# A nanobody against a clostridial DUF6075 protein

The target was a DUF6075 family protein from an unclassified Clostridium, possibly a single domain of it.

Target sequence: MKFLSKEHEERFNQCILKDRTASTDVERYALFYILSGSKDIWRKGVEKFYSFENQGILKSGLRIDLCTSSRASIKLAFNLYNGATIGKDISVMDIFTSLDTENKKLALTAIEYRVMGCK

Starting nanobody: QVQLVESGGGLVQAGGSLRLSCAASGFTTRVWRMEWYRQAPGKEREGVAAIFPGGHGTRYADSVKGRFTISRDNAKNTVYLQMNSLKPEDTAVYYCNVQDNNGDEDSRTYWGQGTQVTVSA

Backbone model:
Amino acid sequence: MKFLSKEHEERFNQCILKDRTASTDVERYALFYILSGSKDIWRKGVEKFYSFENQGILKSGLRIDLCTSSRASIKLAFNLYNGATIGKDISVMDIFTSLDTENKKLALTAIEYRVMGCK
Amino acid sequence: QVQLVESGGGLVQAGGSLRLSCAASGFTTRVWRMEWYRQAPGKEREGVAAIFPGGHGTRYADSVKGRFTISRDNAKNTVYLQMNSLKPEDTAVYYCNVQDNNGDEDSRTYWGQGTQVTVSA
Repeated sequence: MKFLSKEHEERFNQCILKDRTASTDVERYALFYILSGSKDIWRKGVEKFYSFENQGILKSGLRIDLCTSSRASIKLAFNLYNGATIGKDISVMDIFTSLDTENKKLALTAIEYRVMGCK
Repeated sequence: QVQLVESGGGLVQAGGSLRLSCAASGFTTRVWRMEWYRQAPGKEREGVAAIFPGGHGTRYADSVKGRFTISRDNAKNTVYLQMNSLKPEDTAVYYCNVQDNNGDEDSRTYWGQGTQVTVSA
């Protein structure tokens, strides 16, 4: 999995360690890759979007104040996680036309990992 | 009052077979992913196999591909792990794990208590 920066990798590893995520859990890997790769999402707090206690996504986190690109990124992350379709505008073009350049890079890497596995 | 009950563990000689079962009850929502994990003494828990609803398929750890088969009975909300060609390295406590998809609601992961599998040389 290719990280945007050392900081992205460190943040990702913090999530994996805290969750005790198994190395085969491509769903959680893709989720944490997106949630740790966006500065805006990370600043809001991963715990707004994922419960480490319940080990599940927090769909209610989409109700907080988020920019358009961050909201689209989280919708994609939740869909990659368990097939969740939250609200409207979840088509591929709806998501990608809403993403900024950095979040497009995160999205493409996360999709590849989620679909193709650990390569 | 979600409950996951594993069964089918035991002692078996290398090359033998076992079939694990995990019965899931108390779910009022759709079960998304059912999985088997295992943990050997002194090691971290690892994923073994996963099964998704409908035609979404299965996933296996490389160490068990071709030897283990996961299947599910959706009517009973039960997942099975058929373990063939068992090796001493397969000795572990095997845990059932279930993830839900609660529509627009938050999701959770549920864990069973585990069942011991011991493979003697």

The site combined a target loop, Asn54 to Leu58, with the stretch from Arg20 to Arg28 and helical residues including Lys59, Ser60, Tyr81 and Asn82. Numbering runs sequentially along each chain, without an antibody scheme.

Every structure here was predicted, and every binding outcome was computed from those structures rather than measured. Each round made one or two swaps in the template, the best nanobody so far.

## CDR3 and neighbouring CDR2

We begin with Gly103→Val and Arg108→Asp, both in CDR3. This variant's predicted grip was far looser. Gly103's backbone had hydrogen-bonded to the target's Lys59, while Arg108 had bonded to and rested against its Asn54. No reliable pose emerged, so neither swap could be singled out.

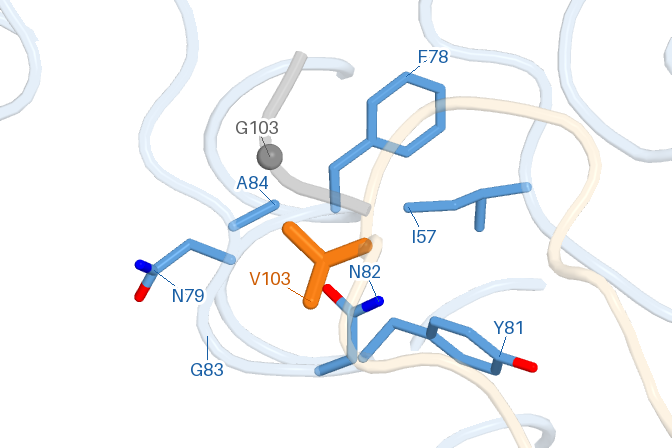
Gly103→Val laid onto the earlier pose near target Ile57, Tyr81 and Asn82, with the old side chain gray, the new orange and target residues blue. The close-ups each come from a single predicted structure, whose polar contacts are dashed; the text follows the consensus of the predictions, so the two can differ.

With Asn102→Ser in round two, the binder likely ranked alongside the template. Asparagine had only grazed the target's Lys59. Serine hydrogen-bonded to it, but an added bond need not pay, perhaps because water serves a lysine equally well.

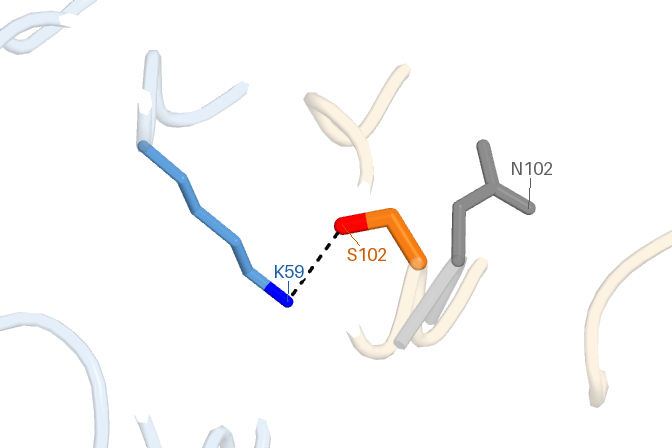
Asn102→Ser beside target Lys59.

Round three combined Phe52→Leu in CDR2 with Asp106→Ser, and predicted binding was greatly diminished. Phe52's ring had lain against the target's Glu27. Asp106 had touched its Leu58 and bonded to the backbone of Lys59 and Ser60. The variant's placement was too uncertain to show what survived.

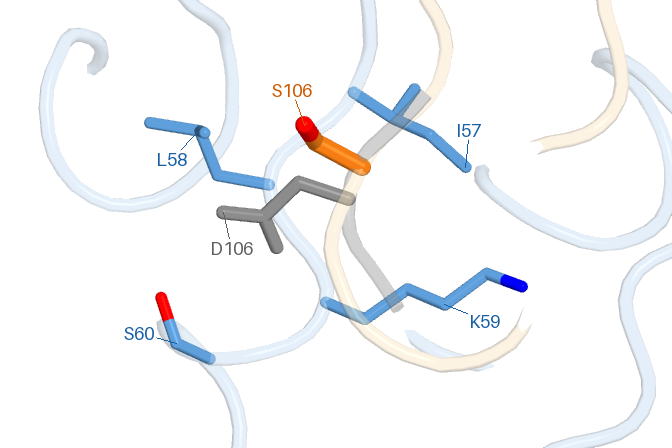
Asp106→Ser with target Ile57, Leu58, Lys59 and Ser60.

Now consider Phe52→Leu with Gly103→Leu. Relative to the template, computed affinity was lowered. The ring beside the target's Glu27 and the flexible glycine at its Lys59 had both been replaced, and again there was no trustworthy pose to interpret.

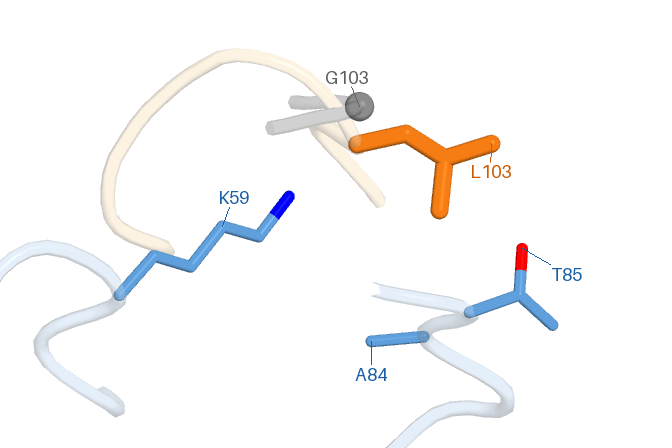
Gly103→Leu with target Lys59, Ala84 and Thr85.

The model suggested that Glu105→Asp with Ser107→Tyr left affinity lower than before. Glu105 had reached the target's Lys59 through its backbone, and Ser107 had paired backbone to backbone with its Ile57. A bulky ring might crowd such a close pairing, though the pose was too doubtful to tell.

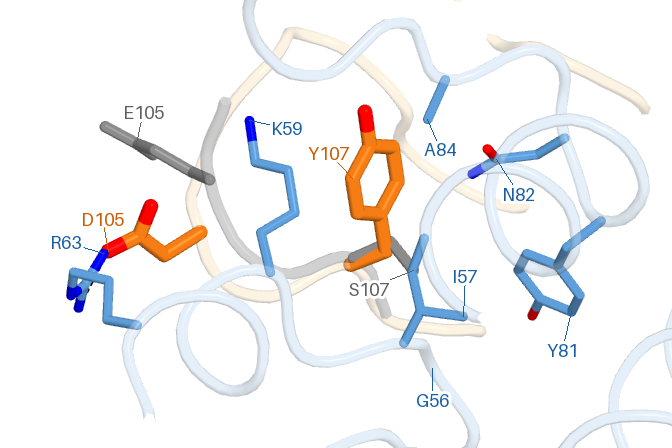
Ser107→Tyr and Glu105→Asp near target Gly56, Ile57, Lys59 and Tyr81.

## The framework and CDR3 along the target loop

Round six paired framework Gly47→Leu with Thr109→Ile, and the modelled grip was far looser. Gly47 had merely brushed the target's Ala22 and Thr24. Thr109 had hydrogen-bonded to its Arg28 and to the backbone of Asn54 and Gln55. Isoleucine lacks threonine's hydroxyl, a possible cost, but no dependable pose was found.

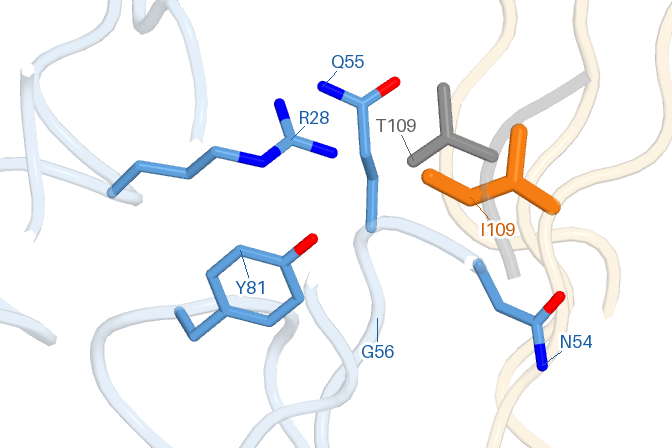
Thr109→Ile with target Arg28, Asn54, Gln55 and Tyr81.

With Glu105→Trp alone, the binder likely ranked level with the template. The backbone bond to the target's Lys59 faded to a glancing touch. Apparently neither that bond nor the negative charge was essential.

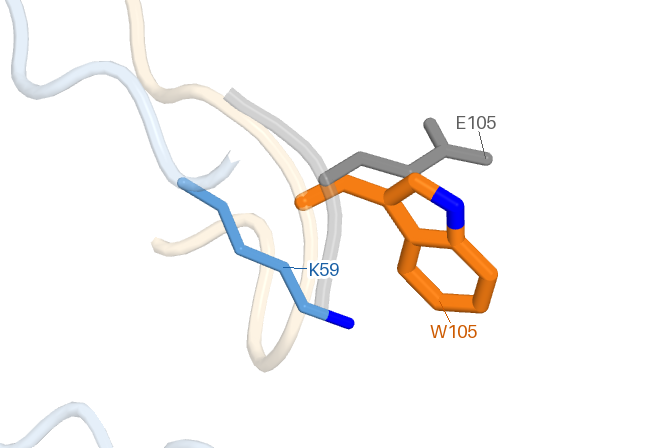
Glu105→Trp beside target Lys59.

Next came Asp106→Thr and Thr109→Leu, and predicted binding was diminished. Thr106 rested on the target's Asn54 and Leu58 but lost the bonds to Lys59 and Ser60. Leu109 kept the backbone pairing with Asn54, yet only packed against Arg28 and Gln55. The binder's Gln99 picked up a bond to Arg28, but trading polar anchors for packing seemed a poor exchange.

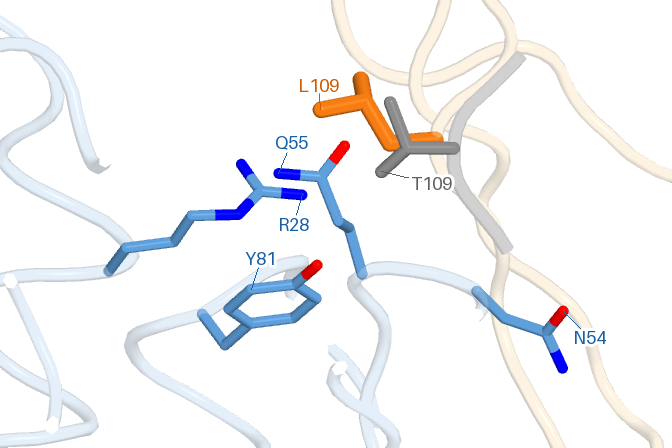
Thr109→Leu with target Arg28, Asn54, Gln55 and Tyr81.

Consider Ser107→Leu by itself. Computed affinity was sharply lowered. Serine had bonded to the backbone of the target's Ile57, and the leucine variant found no convincing pose. Together with the tyrosine result, this suggested little room for a large side chain.

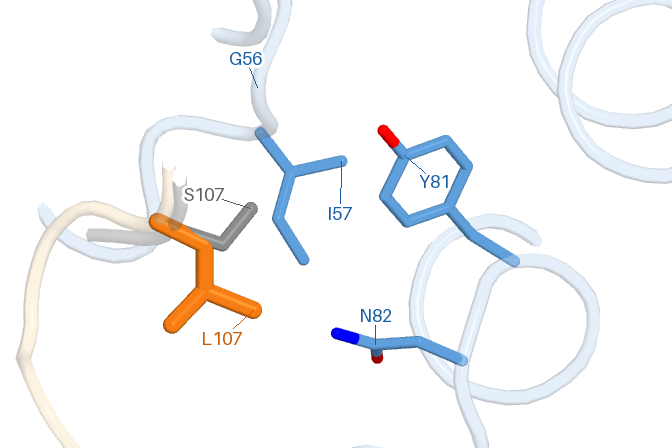
Ser107→Leu with target Gly56, Ile57, Tyr81 and Asn82.

## From the target's Arg28 to its Lys59

In round ten, the model suggested that Gln99→Glu with Gly103→Pro left affinity higher than before. Glu99 kept glutamine's hydrogen bond and packing with the target's Tyr81 and added a salt bridge to its Arg28. Pro103 gave up the backbone bond to Lys59, which the binder's Asn102 now supplied. Charge pairing was a plausible cause, though proline may also have stiffened the loop. Both swaps entered the template.

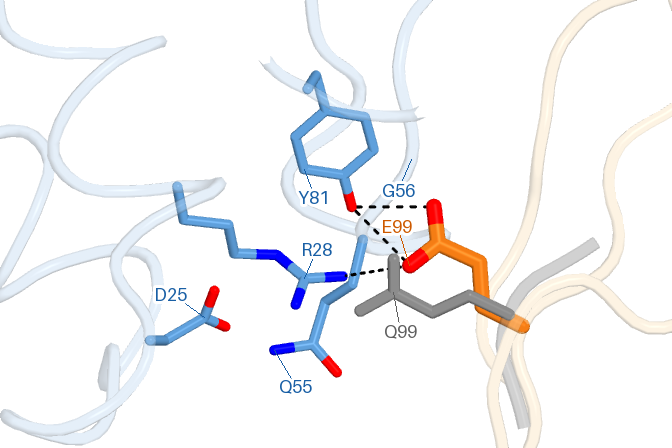
Gln99→Glu with target Asp25, Arg28, Gln55 and Tyr81.

The variant with Phe52→His and Asn101→Trp had a looser predicted grip. His52 hydrogen-bonded to the target's Glu27, where phenylalanine had packed. Trp101 leaned on its Asn82 but lost asparagine's bonds to that residue and Lys59. Either exchange could have been responsible.

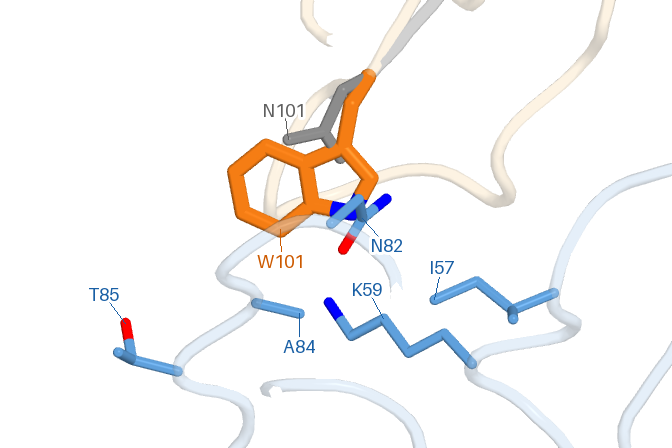
Asn101→Trp with target Ile57, Lys59, Asn82 and Ala84.

With Glu99→Gln and Thr109→Asn, the binder likely ranked far below the template. The salt bridge to the target's Arg28 became a simple hydrogen bond. Asn109 still held its Asn54 and Gln55 but no longer bonded to Arg28. Both swaps thus loosened contact with the same arginine, which may explain the size of the drop.

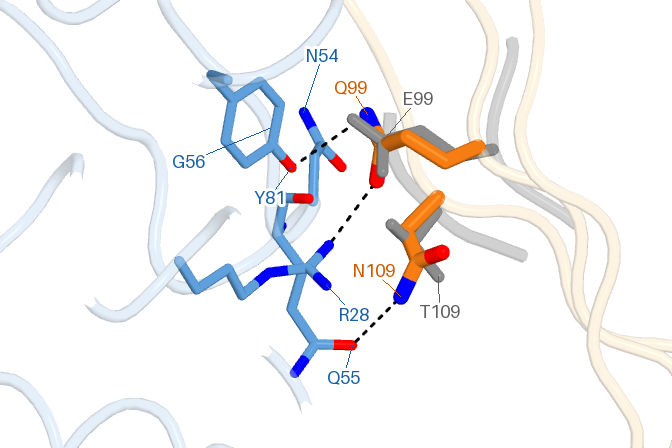
Glu99→Gln and Thr109→Asn with target Arg28, Asn54, Gln55 and Tyr81.

Round thirteen tried Gly47→Asp and Asp106→Glu, and predicted binding was preserved. Asp47 now packed against the target's Ala22 and Thr24, bonding to the latter. The longer Glu106 stayed on Leu58 but lost the bonds to Lys59 and Ser60. A gain may have offset a loss, and the template stood.

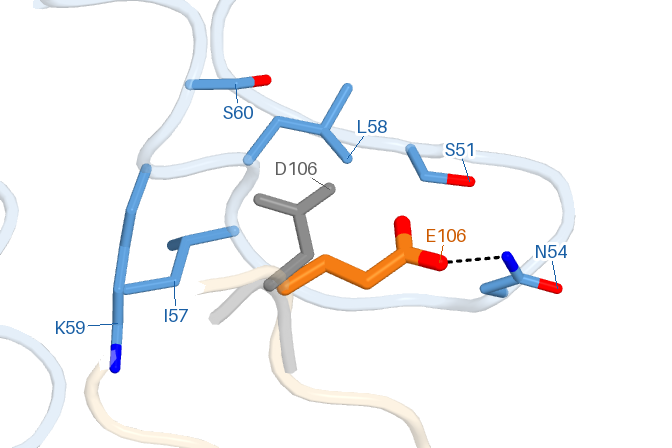
Asp106→Glu with target Asn54, Leu58, Lys59 and Ser60.

Now consider Phe52→Gly with Pro103→Arg. Computed affinity was lowered. Glycine gave up the packing on the target's Glu27, and arginine made no lasting contact where proline had skimmed its Lys59. Losing the ring, or the proline's rigidity, could account for this.

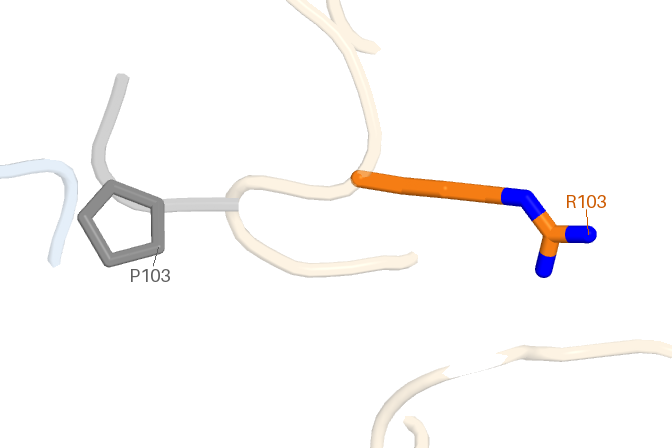
Pro103→Arg with the old binder laid onto the new pose and no target residue near enough to draw.

The model suggested that Gly47→Pro with Thr109→Ser left affinity far lower. Pro47 settled against the target's Ala22, while the binder's Tyr37 lost that contact. Ser109 retained only the backbone pairing with Asn54, letting go of Arg28 and Gln55. A hydroxyl alone may not suffice there, though the framework proline clouded the comparison.

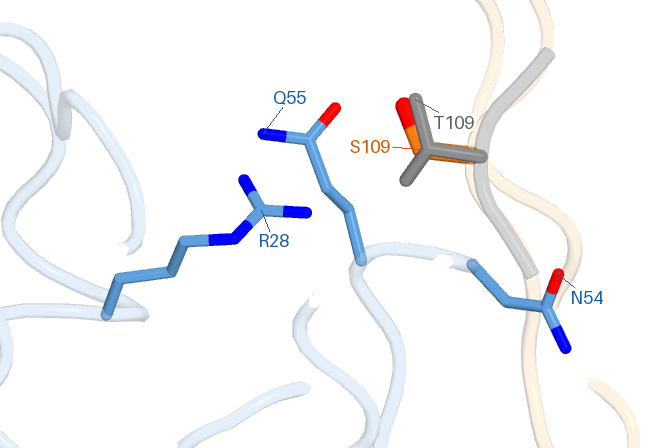
Thr109→Ser with target Arg28, Asn54 and Gln55.

## Across the three CDRs

The Ser107→Thr variant's predicted grip was tighter. Threonine kept serine's bonds to the backbone of the target's Ile57 and added packing against that residue. The binder's Trp32 also gained contact with Tyr81, and its Asp106 another bond to Ser60. One extra methyl group apparently fitted where larger side chains had not, and Thr107 joined the template.

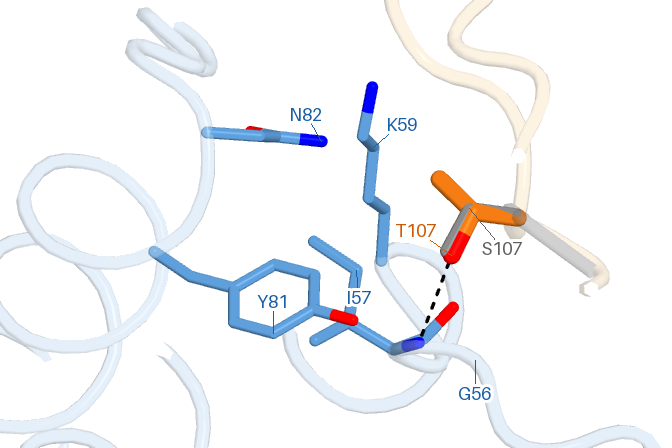
Ser107→Thr with target Gly56, Ile57, Lys59, Tyr81 and Asn82.

With Thr29→Gly in CDR1 and Pro53→Ile in CDR2, the binder likely ranked above the template. Neither position touched the target consistently before or after, so the contacts did not explain the gain. Both swaps were carried forward.

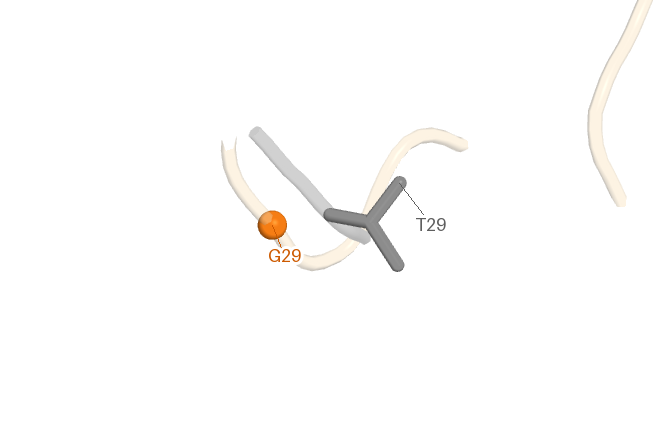
Thr29→Gly, with no target residue near enough to draw.

Round eighteen combined Asp106→Lys and Thr109→Ile, and predicted binding was diminished. Lys106 kept its contact with the target's Leu58 but lost the bonds to Lys59 and Ser60. Ile109 stayed paired with Asn54 and packed on Gln55, but shed its bonds to Arg28 and Gln55. Lost hydrogen bonds again seemed the likely cost.

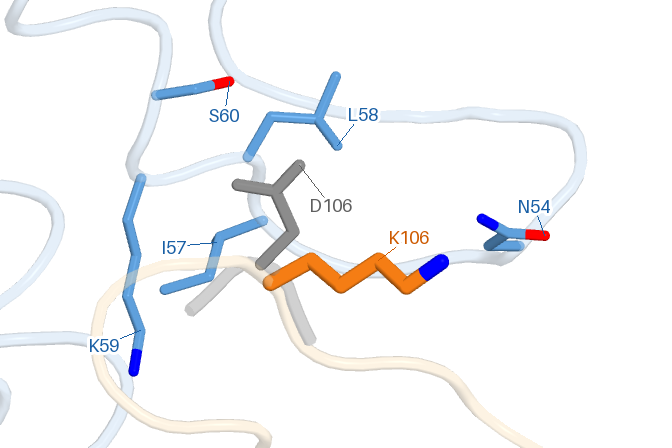
Asp106→Lys with target Asn54, Leu58, Lys59 and Ser60.

## The whole interface

The best design came from round seventeen and carried Thr29→Gly, Pro53→Ile, Gln99→Glu, Gly103→Pro and Ser107→Thr. Its interface was modelled with confidence, and it was predicted to bind far better than the start.

Final nanobody: QVQLVESGGGLVQAGGSLRLSCAASGFTGRVWRMEWYRQAPGKEREGVAAIFIGGHGTRYADSVKGRFTISRDNAKNTVYLQMNSLKPEDTAVYYCNVEDNNPDEDTRTYWGQGTQVTVSA

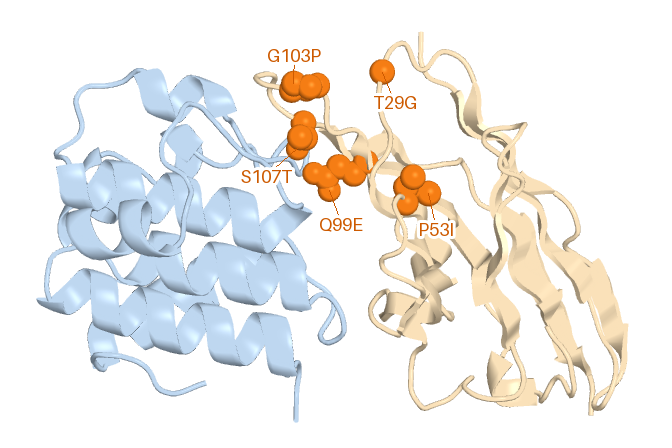
The final complex, with the target pale blue, the binder pale orange and side chains that differ from the start as orange spheres.

So what did this target want? The predictions favored a CDR3 paired backbone to backbone with the target loop, using small polar side chains: Thr107 at the target's Ile57, and Thr109 at its Asn54, Gln55 and Arg28. They also favored acidic Glu99 by the target's Arg28 and Tyr81, short acidic Asp106 at its Lys59 and Ser60, and polar Asn101 at its Asn82.

Around that core, the binder's Phe52 set a ring against the target's Glu27. Its Arg33 formed salt bridges with Asp25 and Glu27, and its Arg59 with Glu27, although neither arginine was varied. Binder positions 102 and 105 each tolerated a substitution.

The clearest thing to avoid was bulk at binder position 107. Every variant replacing Thr109 or Phe52 also fared worse in the predictions, as did those removing the acid at 106, but these always carried a second swap, so the case for keeping them was less direct.